The target is a bacterial PLAT domain-containing protein.

Target sequence: MTTYNVTVEELRNIVTTSAATPDKVYVKILATAGGQQGGLLTGSTEPNAATGAEGNWYIWQMGSGEARLFGPKASGAWPAEYIPLTGADRHIHTQGSAATTWTVTHGLGGYPSVTVVDSTDTVVIGGVQYDSETQVTLTFSAAFSGSAYLT

Starting minibinder: SKTWSLKEEKEAFEEFIKKAEEGKPEEAMSEFSKEVMNANLSKKRKRFLIILMVIFMLQKQNGFKVTLYIF

The predicted pose of the binder on its target:
């Protein structure tokens, strides 16, 4: 594991000396509330059609500590696929509203394994449909809120 | 197709930095990200370069401190 205190000089060195593509890249962001720097936005919620402008990039900083990079905004929409900045080899879905159907968009690519838990962290067994390499639909016999762990 | 060597990645990233520091950060991000996405690079390498672009932009914003972990 290589850790960088990120300065402009260090970024230049990383690009100029790193021939190997890393397996994982984590970015720990110690930040104040959301803001904008040129074409890069940050916020605490998932971006929607009203978020930002054409060509922008957006970091969703989640309460879990996970951060997701979306972009570029194109044709009035954010791409469903994102770059995970933390937890790069997995995706955590939080379902805050109870539902019998959970639609999970992820940036992992492919068809990940899915584990579902309810609000007490107890495993719930349901149907899993792989809609695409970036989306799964989970179905249950009763509505509940909880989390899904994709790997 | 545009095959990028490490030298070409460096030159593209340096041009991104230069343009962003000249007060054109949105143009810099748009041009660099388009070049990266169109380059003949692996998906992981493209993601890596995009992450570096984003880290640079975060460093420019007061109140952000960013630590990069590479495995």
């Amino acid at each position: 594991m290589t850790t960088y205190n990120v300065t402009v000089e260090e970024l230049r060195n990383i690009v100029t000396t790193s021939a190997a593509t890393p397996d994982k890249v984590y970015v720990k962001i110690l930040a104040t509330a959301g803001g904008q720097q040129g074409g890069l936005l940050t916020g605490s919620t998932e971006p929607n059609a009203a978020t930002g402008a054409e060509g922008n990039w957006y970091i969703w900083q989640m309460g879990s500590g996970e951060a997701r990079l979306f972009g570029p905004k194109a044709s009035g929409a954010w791409p469903a696929e994102y770059i995970p900045l933390t937890g790069a080899d997995r995706h955590i879905h939080t379902q805050g509203s109870a539902a019998t159907t959970w639609t999970v968009t992820h940036g992992l690519g492919g068809y990940p394994s899915v584990t579902v838990v309810d609000s007490t962290d107890t495993v719930v067994i349901g149907g899993v449909q792989y809609d695409s390499e970036t989306q799964v639909t989970l179905t249950f016999s009763a509505a509940f809120s909880g989390s899904a762990y994709l790997t | 197709s545009k095959t990028w060597s490490l030298k070409e990645e460096k030159e593209a990233f340096e041009e991104f930095i230069k343009k962003a520091e000249e007060g054109k950060p949105e143009e810099a991000m748009s041009e660099f990200s388009k070049e990266v996405m169109n380059a003949n690079l692996s998906k992981k390498r493209k993601r890596f370069l995009i992450i570096l672009m984003v880290i640079f932009m975060l460093q420019k914003q007061n109140g952000f401190k960013v630590t990069l972990y590479i495995f």

Every structure here is computed, and every binding outcome is a prediction rather than a measurement.

## Design 1

What does L6M/R47E do to the starting binder, the first baseline?

Predicted binding is essentially unchanged, so the baseline stays. In helix 1, M6 keeps leucine's contact with target A19 and also reaches T16 and T17. In helix 3, E47 still touches target I83, but loses a hydrogen bond to the Y82 backbone and puts negative charge near E81. The two effects may cancel, or both may be small.

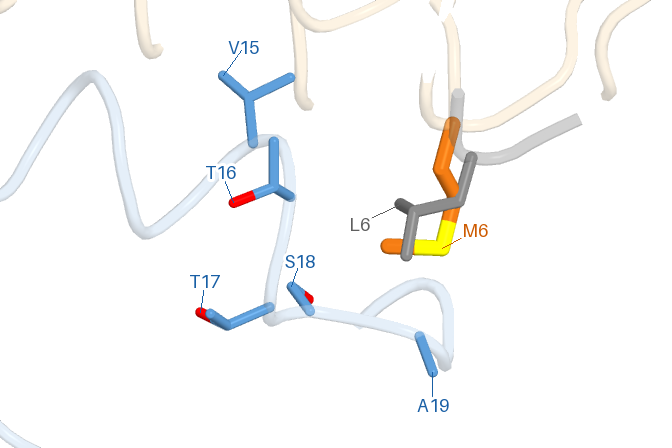
L6M near target T16, T17 and A19, with the old side chain gray, the new one orange and target residues blue. In every panel, a dashed line is a polar contact in that particular model; a bond that most other predictions lack is treated as absent in the text.

## Design 2

How does E26S/L58Y compare with the baseline?

Predicted binding is reduced, and both mutations are dropped. In helix 2, S26 trades packing on target G38 and G39 for a hydrogen bond to the G39 backbone. In helix 3, L58 sits against target I29, L40 and I59. Tyrosine keeps only I29, turning toward A33, T42 and the A31 backbone, so it may fit this greasy patch poorly.

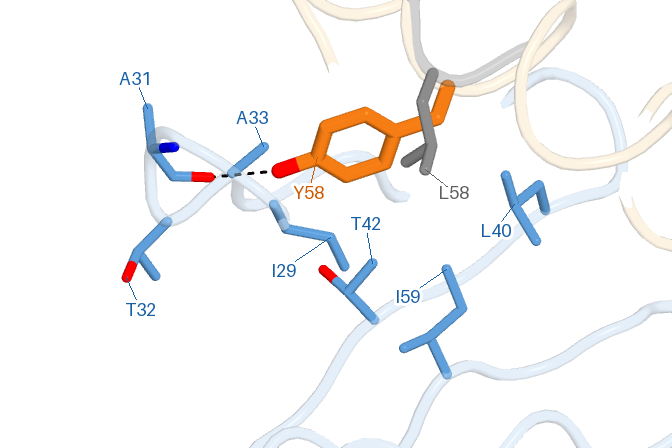
L58Y among target I29, A31, L40, T42 and I59.

## Design 3

What is the effect of G63F/I70T?

Predicted binding holds about level, and the baseline remains. Binder loop position 63 loses its backbone hydrogen bond to target T32, and the new ring finds little to touch. In the binder's strand, T70 gives up target Y4 but retains P22 and the backbone pairing with T2, which may explain why it is tolerated.

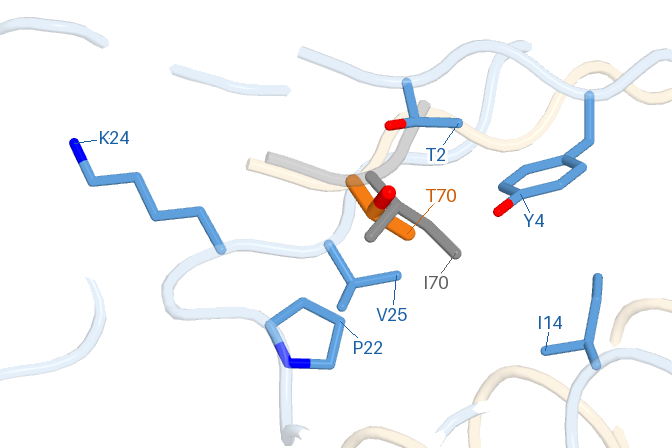
I70T beside target T2, Y4 and P22.

## Design 4

How does the binder respond to M29F/F56S/L58M?

The trio is predicted to diminish binding and is set aside. F29 keeps target L40 and W57 but loses G39. Serine is too small to replace F56's cover of target V8 and L11, and M58 lets go of target L40. Thinner hydrophobic packing is a plausible cause, though no single mutation can be blamed.

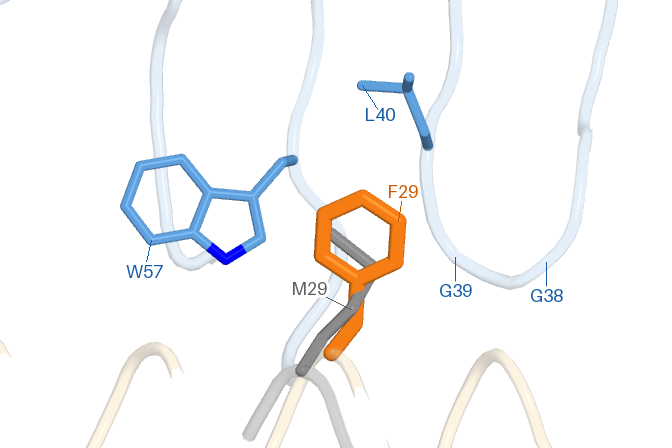
M29F next to target G39, L40 and W57.

## Design 5

What happens with K44H/L52D/M57A, all in helix 3?

Predicted binding is sharply reduced, and the design is discarded. In the baseline, K44 only grazes the target, while L52 rests on target I14 and M57 on Q37 and L40. The mutant cannot be placed reliably, so its contacts are unknown. Burying aspartate's charge and shortening methionine could both be costly.

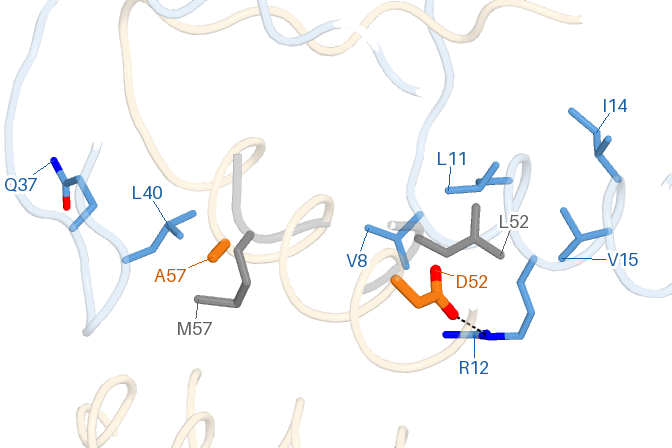
L52D and M57A with target residues including I14, Q37 and L40.

## Design 6

Where does E9A/S33Y leave predicted binding?

It is improved, and this design becomes the baseline. Binder position 9 only brushes target V15, before and after. In helix 2, S33 touches target W57 alone, whereas Y33 reaches both W57 and P72. Aromatic rings pack well against tryptophan and proline, making tyrosine the likelier contributor, although it is not tested alone.

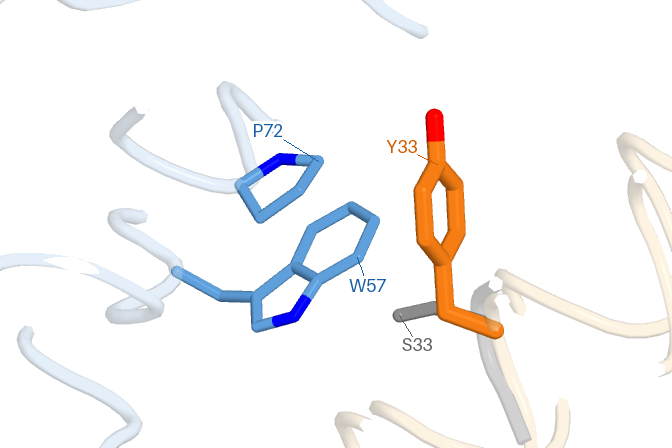
S33Y with target W57 and P72.

## Design 7

What follows from adding L6N/Q61V/T67E?

The set is predicted to boost binding and joins the baseline. N6 keeps leucine's packing on target T16 and adds a hydrogen bond to its backbone. V61 stays against target Q37 but loses glutamine's bond to L40; binder N62 now bonds to the target's L40 and G35 backbones. E67 preserves strand pairing with target K28 and adds packing on L30. Any of these could contribute.

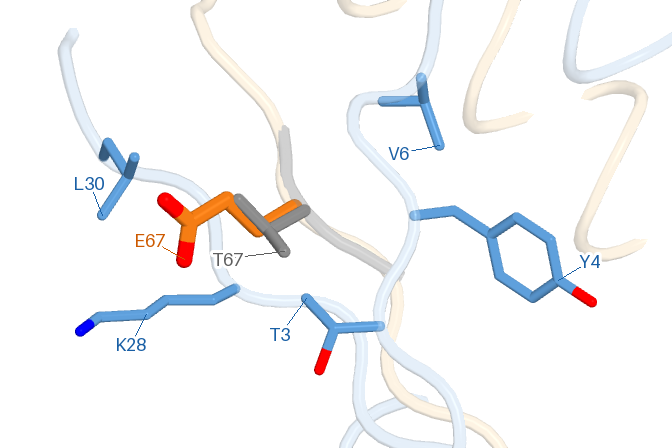
T67E alongside target K28 and L30.

## Design 8

How does F48L/F64L/I70Q fare?

Predicted binding is reduced, so none is kept. L48 loses target A20, and L64 loses target I29 and A31. Q70 leaves target Y4 and P22 for I14, and its backbone pairing slips from T2 to M1. Since T70 was tolerated without Y4, the slipped pairing or the two lost rings seem likelier causes.

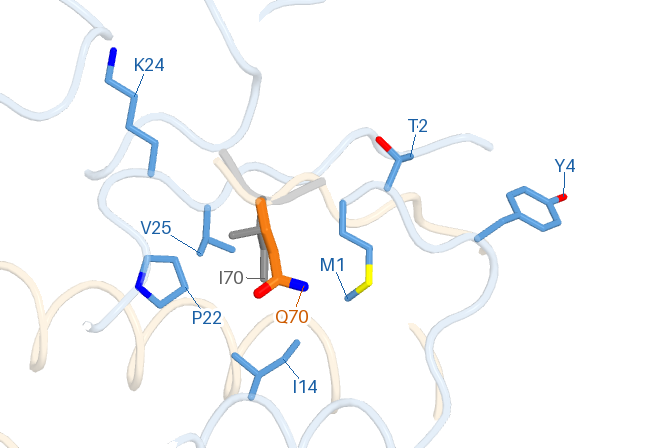
I70Q near target M1, T2, Y4, I14 and P22.

## Design 9

What comes of F13V/E67Q?

This pair is predicted to diminish binding, and the baseline stands. In helix 1, F13 spans target L11 and V15, but the shorter valine reaches only V15. Q67 still pairs with the target K28 backbone, yet loses both the L30 contact and the negative charge. Either mutation could be responsible.

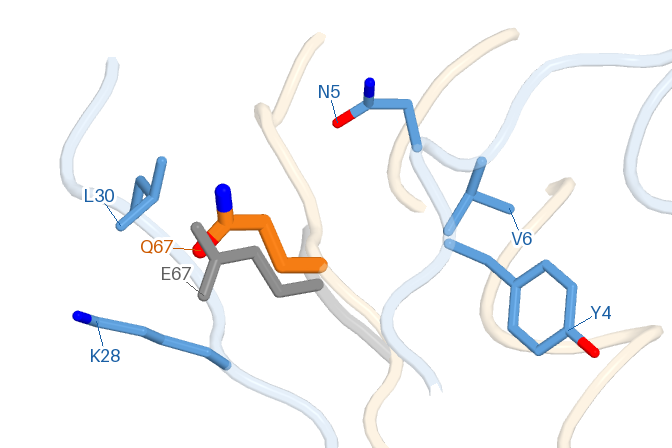
E67Q beside target K28 and L30.

## Design 10

And what about F56L/E67M?

Predicted binding is reduced, and the pair is left behind. L56 holds target L11 but not V8. M67, like Q67, keeps the backbone pairing and loses target L30. Glutamate may suit position 67 because it lies beside the target's positive K28, though no salt bridge is modelled.

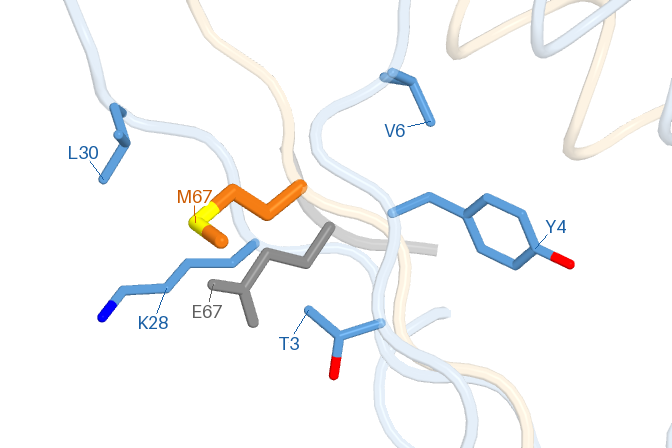
E67M with target K28 and L30.

## Design 11

What does K43R/Q59E do in helix 3?

Predicted binding is improved, and both mutations enter the baseline. K43 makes a salt bridge to target E81. Arginine keeps it, adds another to D89, hydrogen-bonds to H91 and the R90 and H106 backbones, and packs on H91, G107 and L108. E59 still touches target V6 but loses its hydrogen bond there. Arginine's broad, multi-donor tip probably drives the gain, though the pair is not separated.

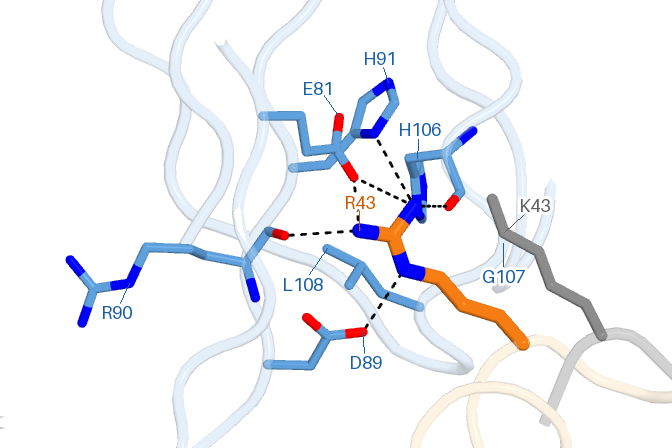
R43 replacing lysine among target E81, D89, R90, H91 and H106.

## Design 12

How does K10E/R43P/F56Y compare?

The combination is predicted to diminish binding and is not retained. E10 still rests on target T16, and Y56 on target V8 and L11. P43, however, has no lasting contact with the target. Losing arginine's whole polar network is the most evident explanation.

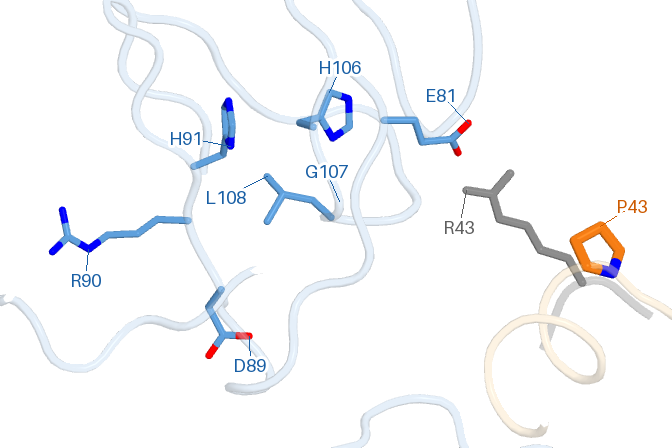
R43P near target E81, D89 and H91.

## Design 13

What is the outcome of L58F/Y69M?

Predicted binding is reduced, leaving the baseline in place. F58 keeps leucine's three target partners and adds T42, although neighboring binder M57 loses target L40. In the strand, M69 retains target M1 and the backbone pairing with Y26, but loses tyrosine's packing on T3 and Y26. The missing ring at 69, or crowding at 58, may be the cost.

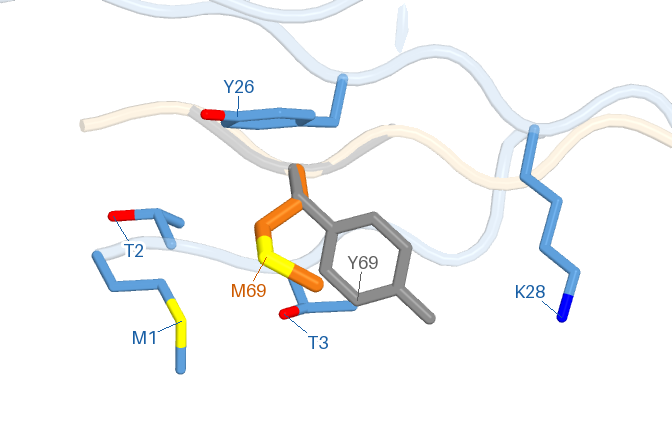
Y69M beside target M1, T3 and Y26.

## Design 14

What happens with R47E/L49V/N62P?

Predicted binding is reduced, and all three are dropped. R47 now hydrogen-bonds to the backbones of target D23, P84 and G87 and touches I83 and D89; glutamate keeps only I83. V49 loses target V15, and P62 cannot donate asparagine's bonds to target G35 and L40. R47E was tolerated in Design 1, so either arginine matters more in this baseline or the other mutations are responsible.

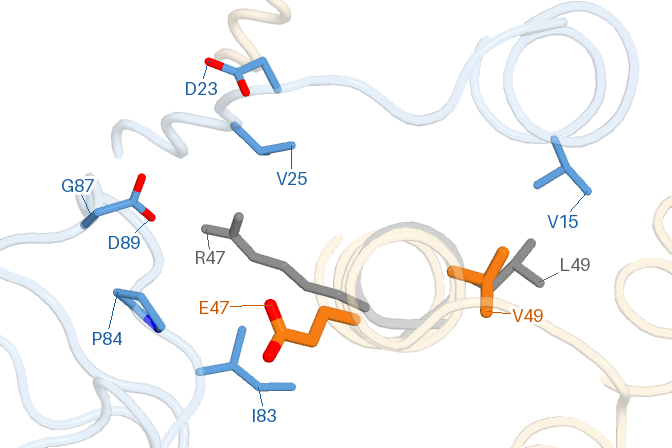
R47E and L49V with target V15, D23, I83, P84, G87 and D89.

## Design 15

How does F56I/L58F/Y69D perform?

It is predicted to diminish binding and is passed over. I56 touches target L11 but misses V8, while F58 again adds target T42. D69 hydrogen-bonds to target T3 but gives up packing on M1 and Y26. A polar bond probably does not repay the loss of two aromatic surfaces.

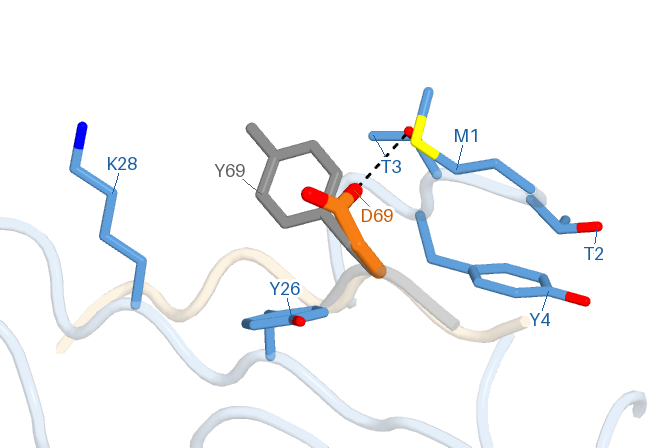
Y69D near target M1, T3 and Y26.

## Design 16

What does N6E/L68V bring?

Predicted binding is reduced, so the baseline is kept. E6 touches target T16 and T17, but its carboxylate cannot donate asparagine's hydrogen bond to the T16 backbone. V68 remains paired with the target Y4 backbone, while its side chain moves from Y4 to V6. Either change could account for the decline.

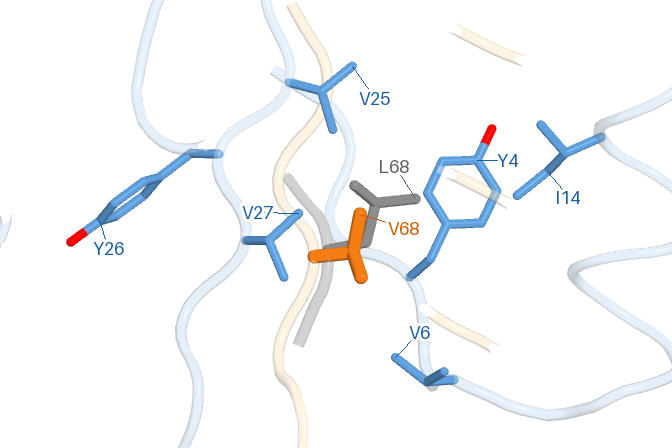
L68V next to target Y4 and V6.

## What this target wants

The best binder is Design 11, carrying L6N/E9A/S33Y/K43R/Q59E/Q61V/T67E, with predicted binding greatly improved over the start.

Final sequence: SKTWSNKEAKEAFEEFIKKAEEGKPEEAMSEFYKEVMNANLSRKRKRFLIILMVIFMLEKVNGFKVELYIF

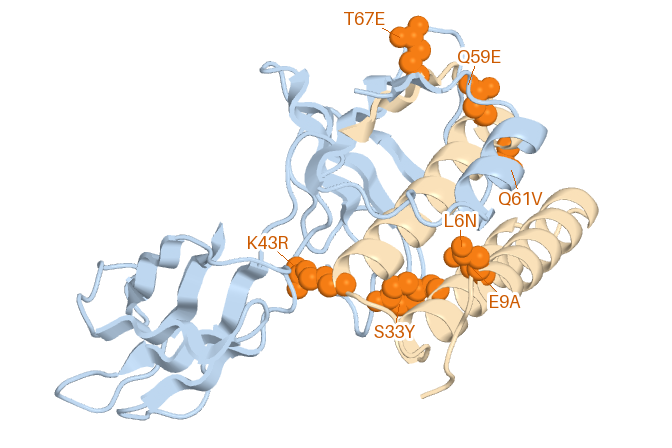
The final complex, with the target pale blue, the binder pale orange and side chains that differ from the start as orange spheres.

The predictions favor a hydrophobic face on binder helix 3, including F48, L52, F56, M57 and L58, against target V8, L11, I14, V25, I29 and L40. Every design replacing F56 or L58 has reduced predicted binding, though always alongside other mutations. Aromatic binder residues also appear useful at 13, 33 and 64, with Y33 covering target W57 and P72.

The binder's last strand should pair with the target's backbone, preferably with E67 beside target K28 and L30, L68 on Y4, and Y69 across M1, T3 and Y26. Around this core, the predictions favor hydrogen-bond donors: arginine at 43 for target E81 and D89, asparagine at 6 and 62, and possibly arginine at 47.

They argue against shrinking the large hydrophobic side chains, putting charge at 52, placing a ring at 58, or swapping the donors at 43 and 62 for proline.